The face of this bacterial DUF7336 domain-containing protein poses a mixed chemical problem. Acidic and basic side chains lie close together along a helix and a neighbouring loop, interspersed with leucines and flanked by a largely hydrophobic strand. An antibody has to cover the nonpolar surface while compensating the polar groups that it takes out of water. All structures and outcomes here are computed by a model, and none has been tested experimentally.

Target sequence: MNKVYTLSHKHTFEDEHIDEKLIGVFSSKDEALNELENYKKLEGFRDYLGGFYIQECVIDKIDNSVLNELIKTLQSDLLA

Starting antibody Fv: VH: QVQLVQSGAELKKPGSSVKVSCKASGYTFTDDYMNWVKQAPGQGLEWIGRIYPYDDGTHYNQDFKDKATLTVDKSTNTAYMELSSLRSEDTAVYYCAREDNIFPRDWGQGTLVTVSS VL: DIQMTQSPSTLSASVGDRVTITCKASENVNTILSWYQQKPGKAPKLLIYGADSLQTGVPSRFSGSGSGTDFTLTISSLQPDDFATYYCGQGLSLTPTFGQGTKVEVK

Backbone model:
Amino acid sequence: MNKVYTLSHKHTFEDEHIDEKLIGVFSSKDEALNELENYKKLEGFRDYLGGFYIQECVIDKIDNSVLNELIKTLQSDLLA
Amino acid sequence: QVQLVQSGAELKKPGSSVKVSCKASGYTFTDDYMNWVKQAPGQGLEWIGRIYPYDDGTHYNQDFKDKATLTVDKSTNTAYMELSSLRSEDTAVYYCAREDNIFPRDWGQGTLVTVSS
Amino acid sequence: DIQMTQSPSTLSASVGDRVTITCKASENVNTILSWYQQKPGKAPKLLIYGADSLQTGVPSRFSGSGSGTDFTLTISSLQPDDFATYYCGQGLSLTPTFGQGTKVEVK
């Protein structure tokens, strides 16, 4: 099965409004963890580590050209 | 060939301080957090804090905030941990550990600090 | 702080046994969990990162599973080199924490 891994950050403010950002979509967990490590070094994120999460997404069977294009689109951060 | 080489064992009196060094090689020192971990005799692992050598940013375990001070010397690729006001419960092996891919991966050999009267 | 609780604290086993160690987190740590092996007088050695990813150079008899709060380290066929103490650790919070350790010793 084809799998992708998303890296996201969720921040719940004191007034309970939620800011949630998709940081990226990765072909492996290792790449998602490596990008998390990079974000851990950034101002604005280094003090809010608990908001990070990684999700494994299993992609249904689709045409390989469509799958490749979807991965590129999500990696371009168009959904952030 | 990442190597972290720590300074030698220390025997200290209560009330004094100690500065443990951790010399890094085999990677770009400023790229990765350096972590410090305490292991008291016969006990588990307790995280002390970490420092980002690029900009000296630190995070401390609240339990060590008034005990430990983390610094780096970028010119020698060396991280330091200073423990102040030493007491018997500070007797432990102290490790430095390079963080890579979000987890401490490469560990120094450990430095035994013994505090006795 | 997130508390990490390992079970069992001590495990007696023989070469060839299947060994299972569990680690429970007091809060959701997603997949940001590691497993370490430590032998007396030595530094900890990373075995598993990201809950289930095998560190380079670690034998394939080691495996990890779980996410969220419940995690397992498995040794499929215990070898003489595997008698050691094992720790889980979470790296998600600002204060990383470790389990209290599981000593695997000769039966």

Numbering is sequential along each chain, with no antibody scheme applied. Binder residues carry HC or LC, for heavy or light chain, and unprefixed residues belong to the target. At the start, the third HC loop lies against the helix from Leu33 to Lys40, while the other HC loops reach Lys40, Lys41, Arg46 and Asp47. The LC covers the helix near Lys29 and Asp30 and the stretch from Asp47 to Ile54. Each mutant is made from the best design so far, the working design, and compared with it.

With HC p.Tyr33Phe/p.Gly57Tyr, predicted affinity is much higher. HC Gly57 only grazes Arg46, whereas the tyrosine lies against Arg46 and Asp47 and hydrogen bonds to the backbone of the former and the side chain of the latter, taking over from HC His59. HC Phe33 gives up a hydrogen bond to the Lys40 backbone but still rests on Lys40 and Lys41. Better coverage of the target loop is the likely benefit, although the mutations are not separated. Both enter the working design.

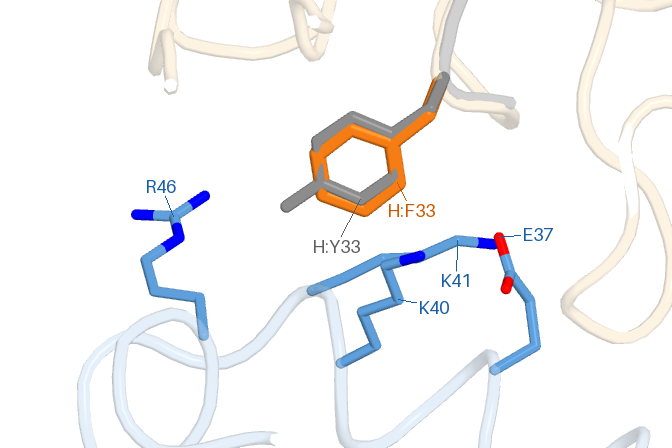
HC p.Tyr33Phe, with the old side chain in gray, the new one in orange and target residues Glu37, Lys40, Lys41 and Arg46 in blue. In every panel, a dashed line is a polar contact in that particular model; the discussion ignores those that don't recur across predictions.

HC p.Ile102Tyr / LC p.Leu94Ile is expected to reduce affinity. HC Tyr102 retains the contact with Leu36 and the main-chain hydrogen bond to Glu37, and LC Ile94 still meets Asp47 and Leu49. Elsewhere, HC Asn101 slips off Leu33 and HC Arg50 off Lys40, while LC Leu92 gains a backbone bond to Gly50. These shifts offer no clear explanation, and the mutant is set aside.

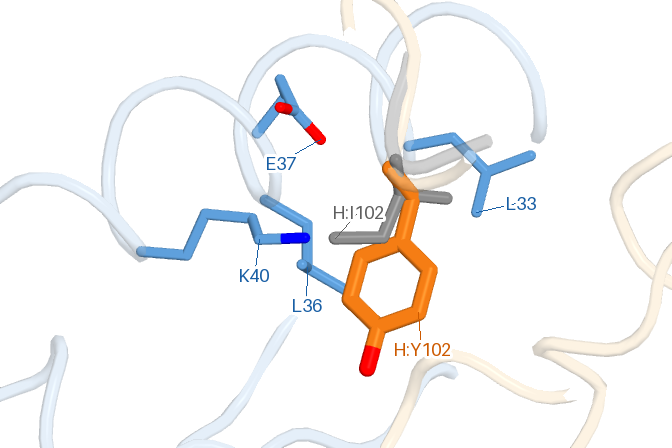
HC p.Ile102Tyr beside target Leu33, Leu36, Glu37 and Lys40.

For HC p.Ile102Thr / LC p.Asn30Asp/p.Tyr49Met, predicted affinity is lower. HC Thr102 trades packing against Leu36 for a hydrogen bond to the Leu33 backbone. LC Asp30 keeps its bond to the Ile54 backbone but no longer packs against that residue. LC Met49 covers Asp30 and Leu33 without the tyrosine's hydrogen bond to Asp30, which LC Ser53 now supplies. The new polar contacts may not repay the lost packing, and none of the mutations is kept.

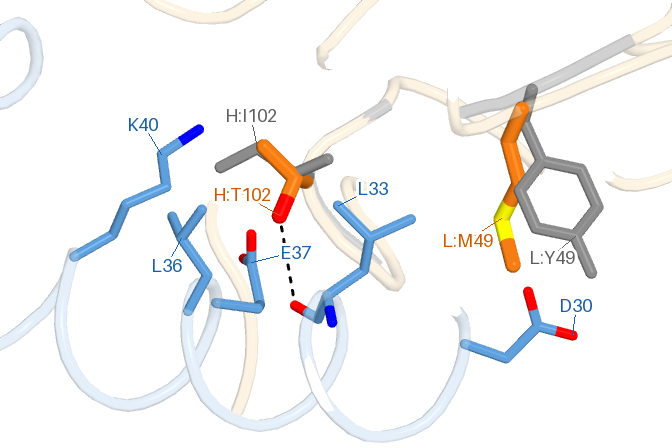
HC p.Ile102Thr and LC p.Tyr49Met with target Asp30, Leu33, Leu36, Glu37 and Lys40.

The mutant HC p.Tyr57Trp / LC p.Gly50Tyr has much lower predicted affinity. HC Trp57 still leans on Arg46, but loses both the Asp47 contact and the tyrosine's hydrogen bonding. LC Tyr50 reaches Leu33, while the bond from the glycine's backbone to Lys29 disappears. At both sites a larger side chain comes at the expense of hydrogen bonding, and either could account for the result. The working design stands.

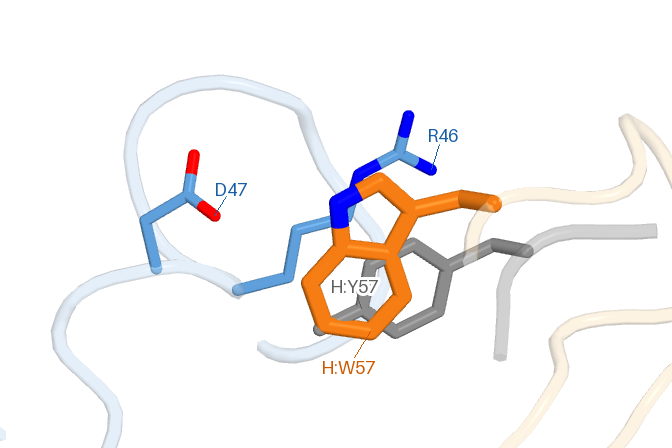
HC p.Tyr57Trp next to target Arg46 and Asp47.

HC p.Phe33Lys/p.Asp55Asn is expected to reduce affinity sharply. The model cannot place this mutant reliably, so only the old contacts can guide interpretation. HC Phe33 rests on Lys40 and Lys41, where another lysine would face like charges, and HC Asp55 forms a salt bridge with Arg46 that a neutral amide cannot reproduce. A shift toward positive charge probably suits this basic patch poorly, and neither mutation goes forward.

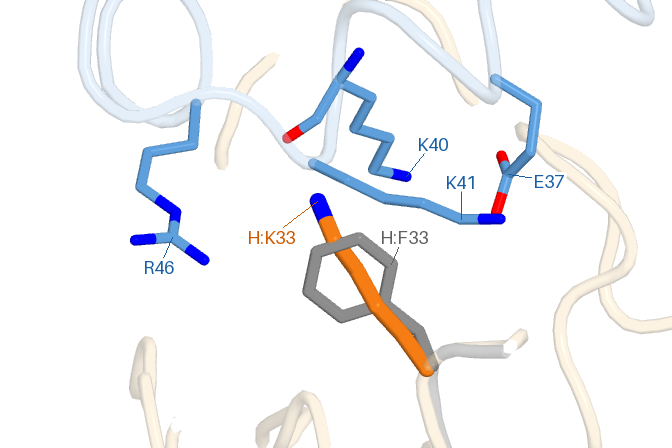
HC p.Phe33Lys, superimposed on the working design's pose, with target Glu37, Lys40, Lys41 and Arg46.

With HC p.Tyr57Glu / LC p.Thr31Tyr/p.Tyr49Lys, predicted affinity is far lower, and again no dependable binding geometry emerges. The mutations remove the tyrosines that hydrogen bond to Asp47 and Asp30, and put a large ring where LC Thr31 just brushes Lys29 and Ile54. HC Glu57 might also repel Asp47, but the cause cannot be assigned. The mutant is dropped.

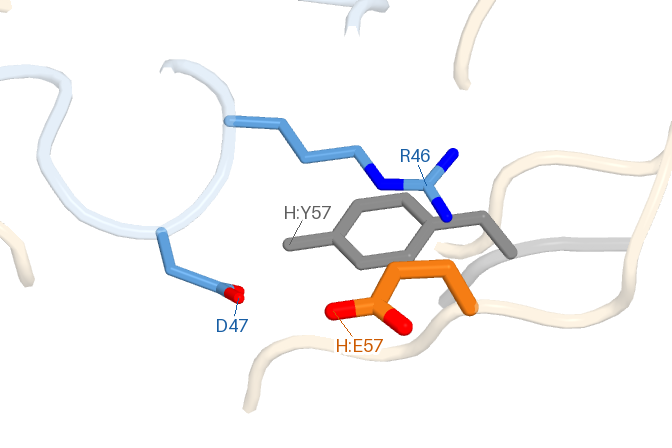
HC p.Tyr57Glu with target Arg46 and Asp47.

HC p.Tyr57Lys / LC p.Thr31Asn gives much lower predicted affinity. LC Asn31 remains as peripheral as the threonine, which directs suspicion to the HC. There the lysine forms a salt bridge with Asp47, but it also brings positive charge against Arg46 and leaves the backbone bond to HC His59. With opposite charges adjacent on the target, pairing with one can mean approaching the other. Neither mutation is retained.

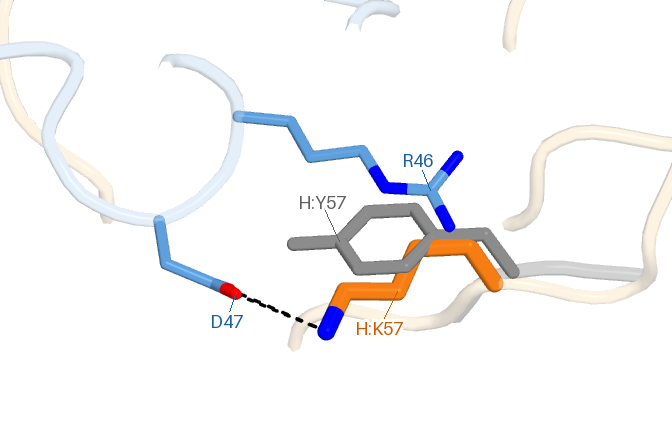
HC p.Tyr57Lys beside target Arg46 and Asp47.

For HC p.Tyr52Trp / LC p.Asp52Gln/p.Leu94His, a large reduction in affinity is expected. HC Trp52 stays against Lys41, but LC Gln52 replaces the salt bridge to Lys29 with a hydrogen bond, and LC His94 finds no lasting contact where leucine covered Asp47 and Leu49. HC packing along the helix also loosens. New hydrogen bonds from LC Ser53 and LC Leu92 apparently do not compensate, and the working design is unchanged.

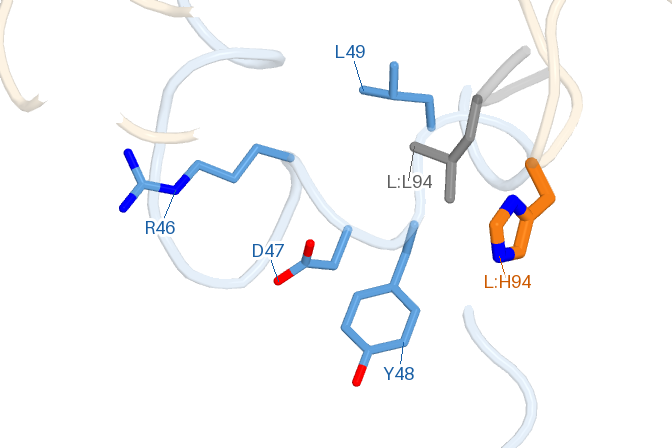
LC p.Leu94His near target Arg46, Asp47, Tyr48 and Leu49.

LC p.Thr31Val/p.Leu92Phe leaves predicted affinity about the same. LC Val31, with a methyl in place of threonine's hydroxyl, now settles against Ile54. LC Phe92 keeps the contact with Gly50 but loses the one with Phe52. A gain and a loss may cancel, or both may matter little. The pair is not adopted.

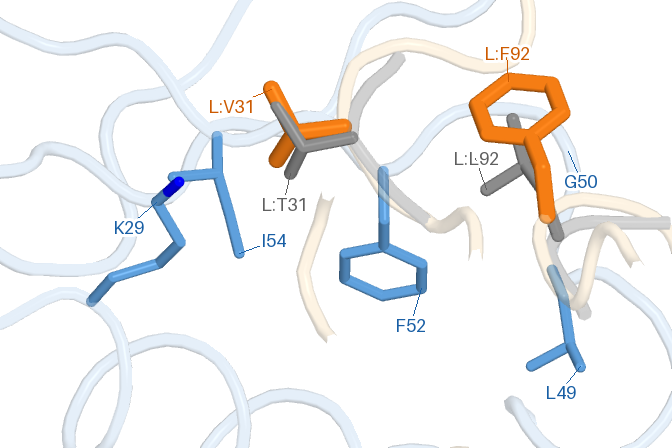
LC p.Thr31Val/p.Leu92Phe with target Lys29, Leu49, Gly50, Phe52 and Ile54.

In the mutant HC p.Arg50Ser/p.Tyr57Ile / LC p.Ser53Ala, predicted affinity falls steeply. HC Ser50 removes a like charge near Lys40, but also the arginine's packing there. HC Ile57 hardly reaches Arg46, and LC Ala53 stays at the margin. Although HC His59 and LC Leu94 pick up contacts with Arg46, the salt bridges from HC Asp32 to Lys41 and HC Asp55 to Arg46 are lost, suggesting a disturbance beyond the mutated sites. These mutations are discarded.

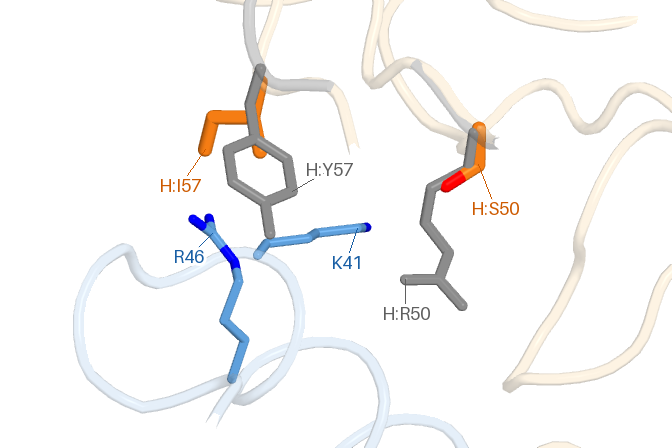
HC p.Arg50Ser/p.Tyr57Ile near target Lys41 and Arg46, with the working design superimposed on the mutant's pose.

HC p.Asp31Arg/p.Tyr57Phe is expected to reduce affinity. HC Phe57 preserves the ring's packing against Arg46 and Asp47 but, lacking the hydroxyl, hydrogen bonds to neither. HC Arg31 keeps its main-chain bond to Lys41. This suggests that the tyrosine hydroxyl matters, though reversing a charge near Lys41 could also contribute. The working design keeps its aspartate and tyrosine.

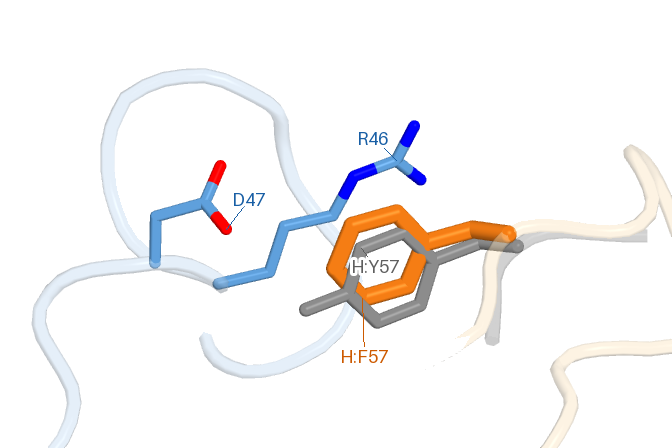
HC p.Tyr57Phe against target Arg46 and Asp47.

With LC p.Leu92Thr/p.Leu94Trp, predicted affinity is much lower. LC Thr92 makes a backbone-to-backbone bond with Gly50 but gives up the leucine's packing on Gly50 and Phe52. LC Trp94, despite its size, holds Asp47 and loses Leu49. HC Arg50 and HC Glu99 also lose packing on the helix. The third LC loop seems to fit less closely, and the mutant is left behind.

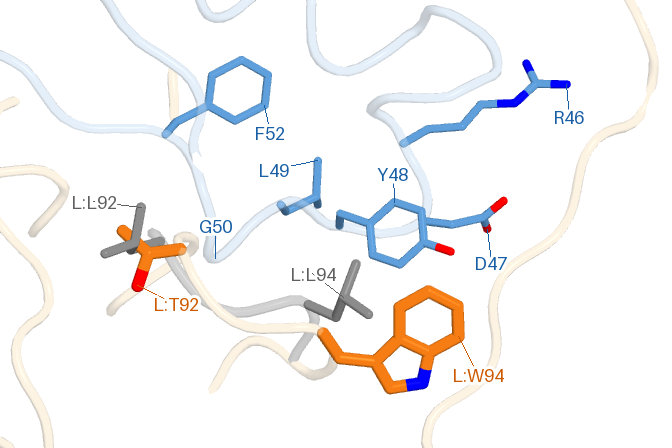
LC p.Leu92Thr/p.Leu94Trp with target Arg46 through Gly50 and Phe52.

HC p.Tyr57Gly/p.Ile102Leu is expected to reduce affinity greatly. The modelled complex is too uncertain for new contacts to be read. Returning to glycine removes the side chain that engages Arg46 and Asp47, while leucine alters the branching next to Leu36. HC Phe33 is still present and evidently cannot offset these changes. Neither is carried forward.

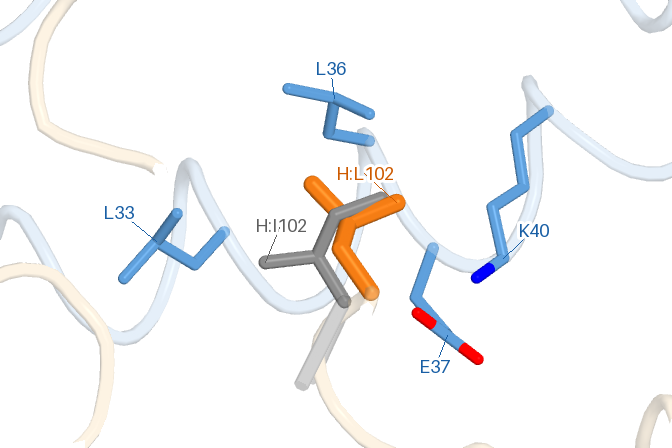
HC p.Ile102Leu with target Leu33, Leu36, Glu37 and Lys40.

For HC p.Ile102Phe / LC p.Tyr49Met/p.Leu94Met, predicted affinity is lower. HC Phe102 reproduces the isoleucine's contacts, and LC Met94 extends its packing to Arg46. LC Met49, however, disengages from Asp30 and Leu33. Losing that framework tyrosine is a plausible cause, even though LC Thr31 and LC Ser53 gain contacts nearby. The working design remains as it is.

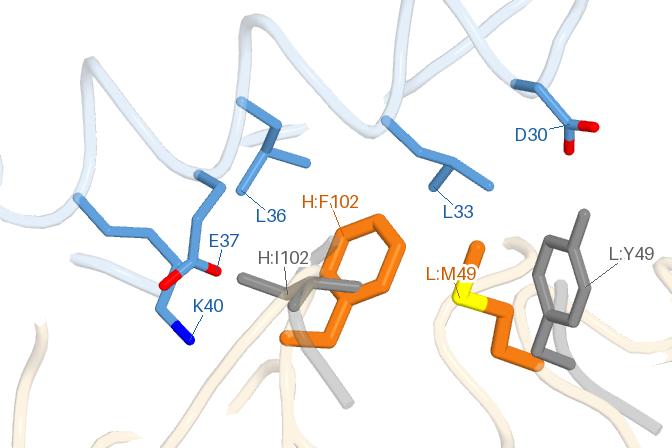
HC p.Ile102Phe and LC p.Tyr49Met beside target Asp30, Leu33, Leu36, Glu37 and Lys40.

HC p.Arg105Asn / LC p.Thr31Ile/p.Leu94Asn is expected to enhance affinity. LC Ile31 packs against Lys29 and Ile54, which threonine only skims. LC Asn94, similar in shape to leucine, retains the packing on Asp47 and Leu49 and adds hydrogen bonds to their backbones. HC position 105 has no persistent target contact before or after, and HC Asn101 loses its packing on Asn34. The LC contacts offer the simplest explanation, but an indirect effect of removing the arginine is possible. All three mutations join the working design.

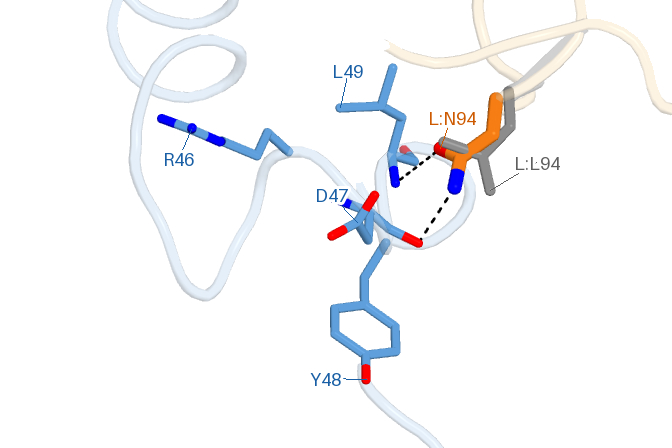
LC p.Leu94Asn alongside target Arg46, Asp47, Tyr48 and Leu49.

With HC p.Tyr52Asn / LC p.Ser93Lys, predicted affinity is much lower than for the updated working design. The short HC Asn52 scarcely reaches Lys41, against which the ring had rested, and LC Lys93 makes only glancing contact with Gly50. HC Ile102 gains Leu33, but packing on Glu37, Lys40 and Asp47 diminishes. Uncovering Lys41 may be responsible, as may the added positive charge, and neither mutation is kept.

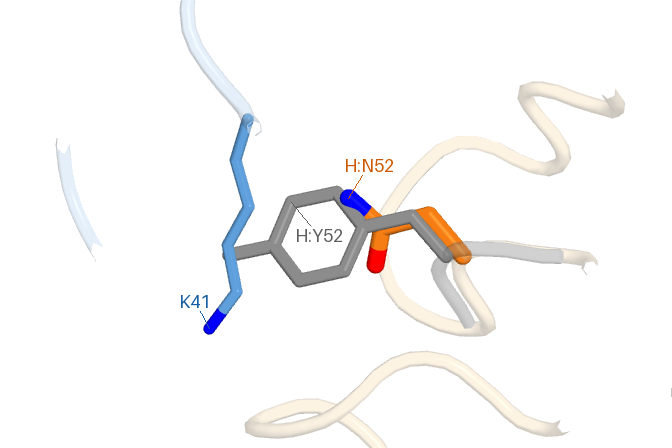
HC p.Tyr52Asn next to target Lys41.

The best design overall therefore carries HC p.Tyr33Phe/p.Gly57Tyr/p.Arg105Asn and LC p.Thr31Ile/p.Leu94Asn. Its predicted affinity is much higher than that of the starting antibody, and its interface is modelled with moderate confidence.

Final sequence: VH: QVQLVQSGAELKKPGSSVKVSCKASGYTFTDDFMNWVKQAPGQGLEWIGRIYPYDDYTHYNQDFKDKATLTVDKSTNTAYMELSSLRSEDTAVYYCAREDNIFPNDWGQGTLVTVSS VL: DIQMTQSPSTLSASVGDRVTITCKASENVNIILSWYQQKPGKAPKLLIYGADSLQTGVPSRFSGSGSGTDFTLTISSLQPDDFATYYCGQGLSNTPTFGQGTKVEVK

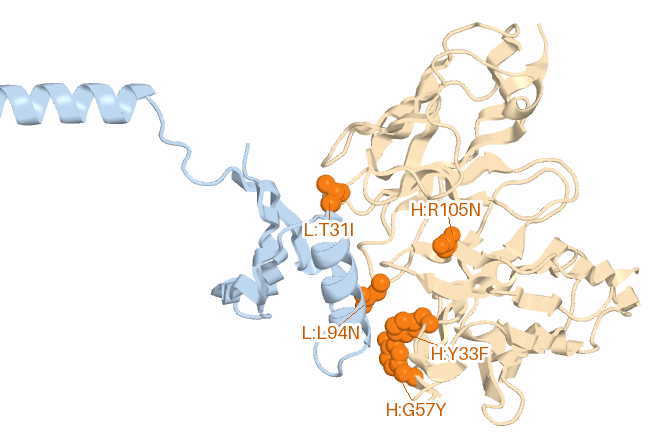
The whole final complex, with the target in pale blue, the binder in pale orange and side chains that differ from the start as orange spheres.

Against this target, the predictions favor side chains that pack and hydrogen bond at once. The clearest case is tyrosine at HC 57, facing Arg46 and Asp47. Every mutant that replaces it has lower predicted affinity, and the phenylalanine mutant loses least, although each carries other mutations too. LC Asn94, against the backbone of Asp47 and Leu49, and LC Tyr49, over Asp30 and Leu33, fit the same pattern.

Around these, the favored design places aromatic rings at HC 33 and HC 52 against the Lys40 and Lys41 patch, and aspartates at HC 55 and LC 52 opposite Arg46 and Lys29. Branched aliphatic residues cover the nonpolar spots, with HC Ile102 on Leu36, LC Ile31 on Ile54 and LC Leu92 on Phe52. Because the mutations come in groups, each preference is an inference. With that caution, the predictions argue against adding positive charge near the basic patch, neutralizing those aspartates, putting bulky rings at LC 50 or LC 94, and surrendering established packing for a new hydrogen bond.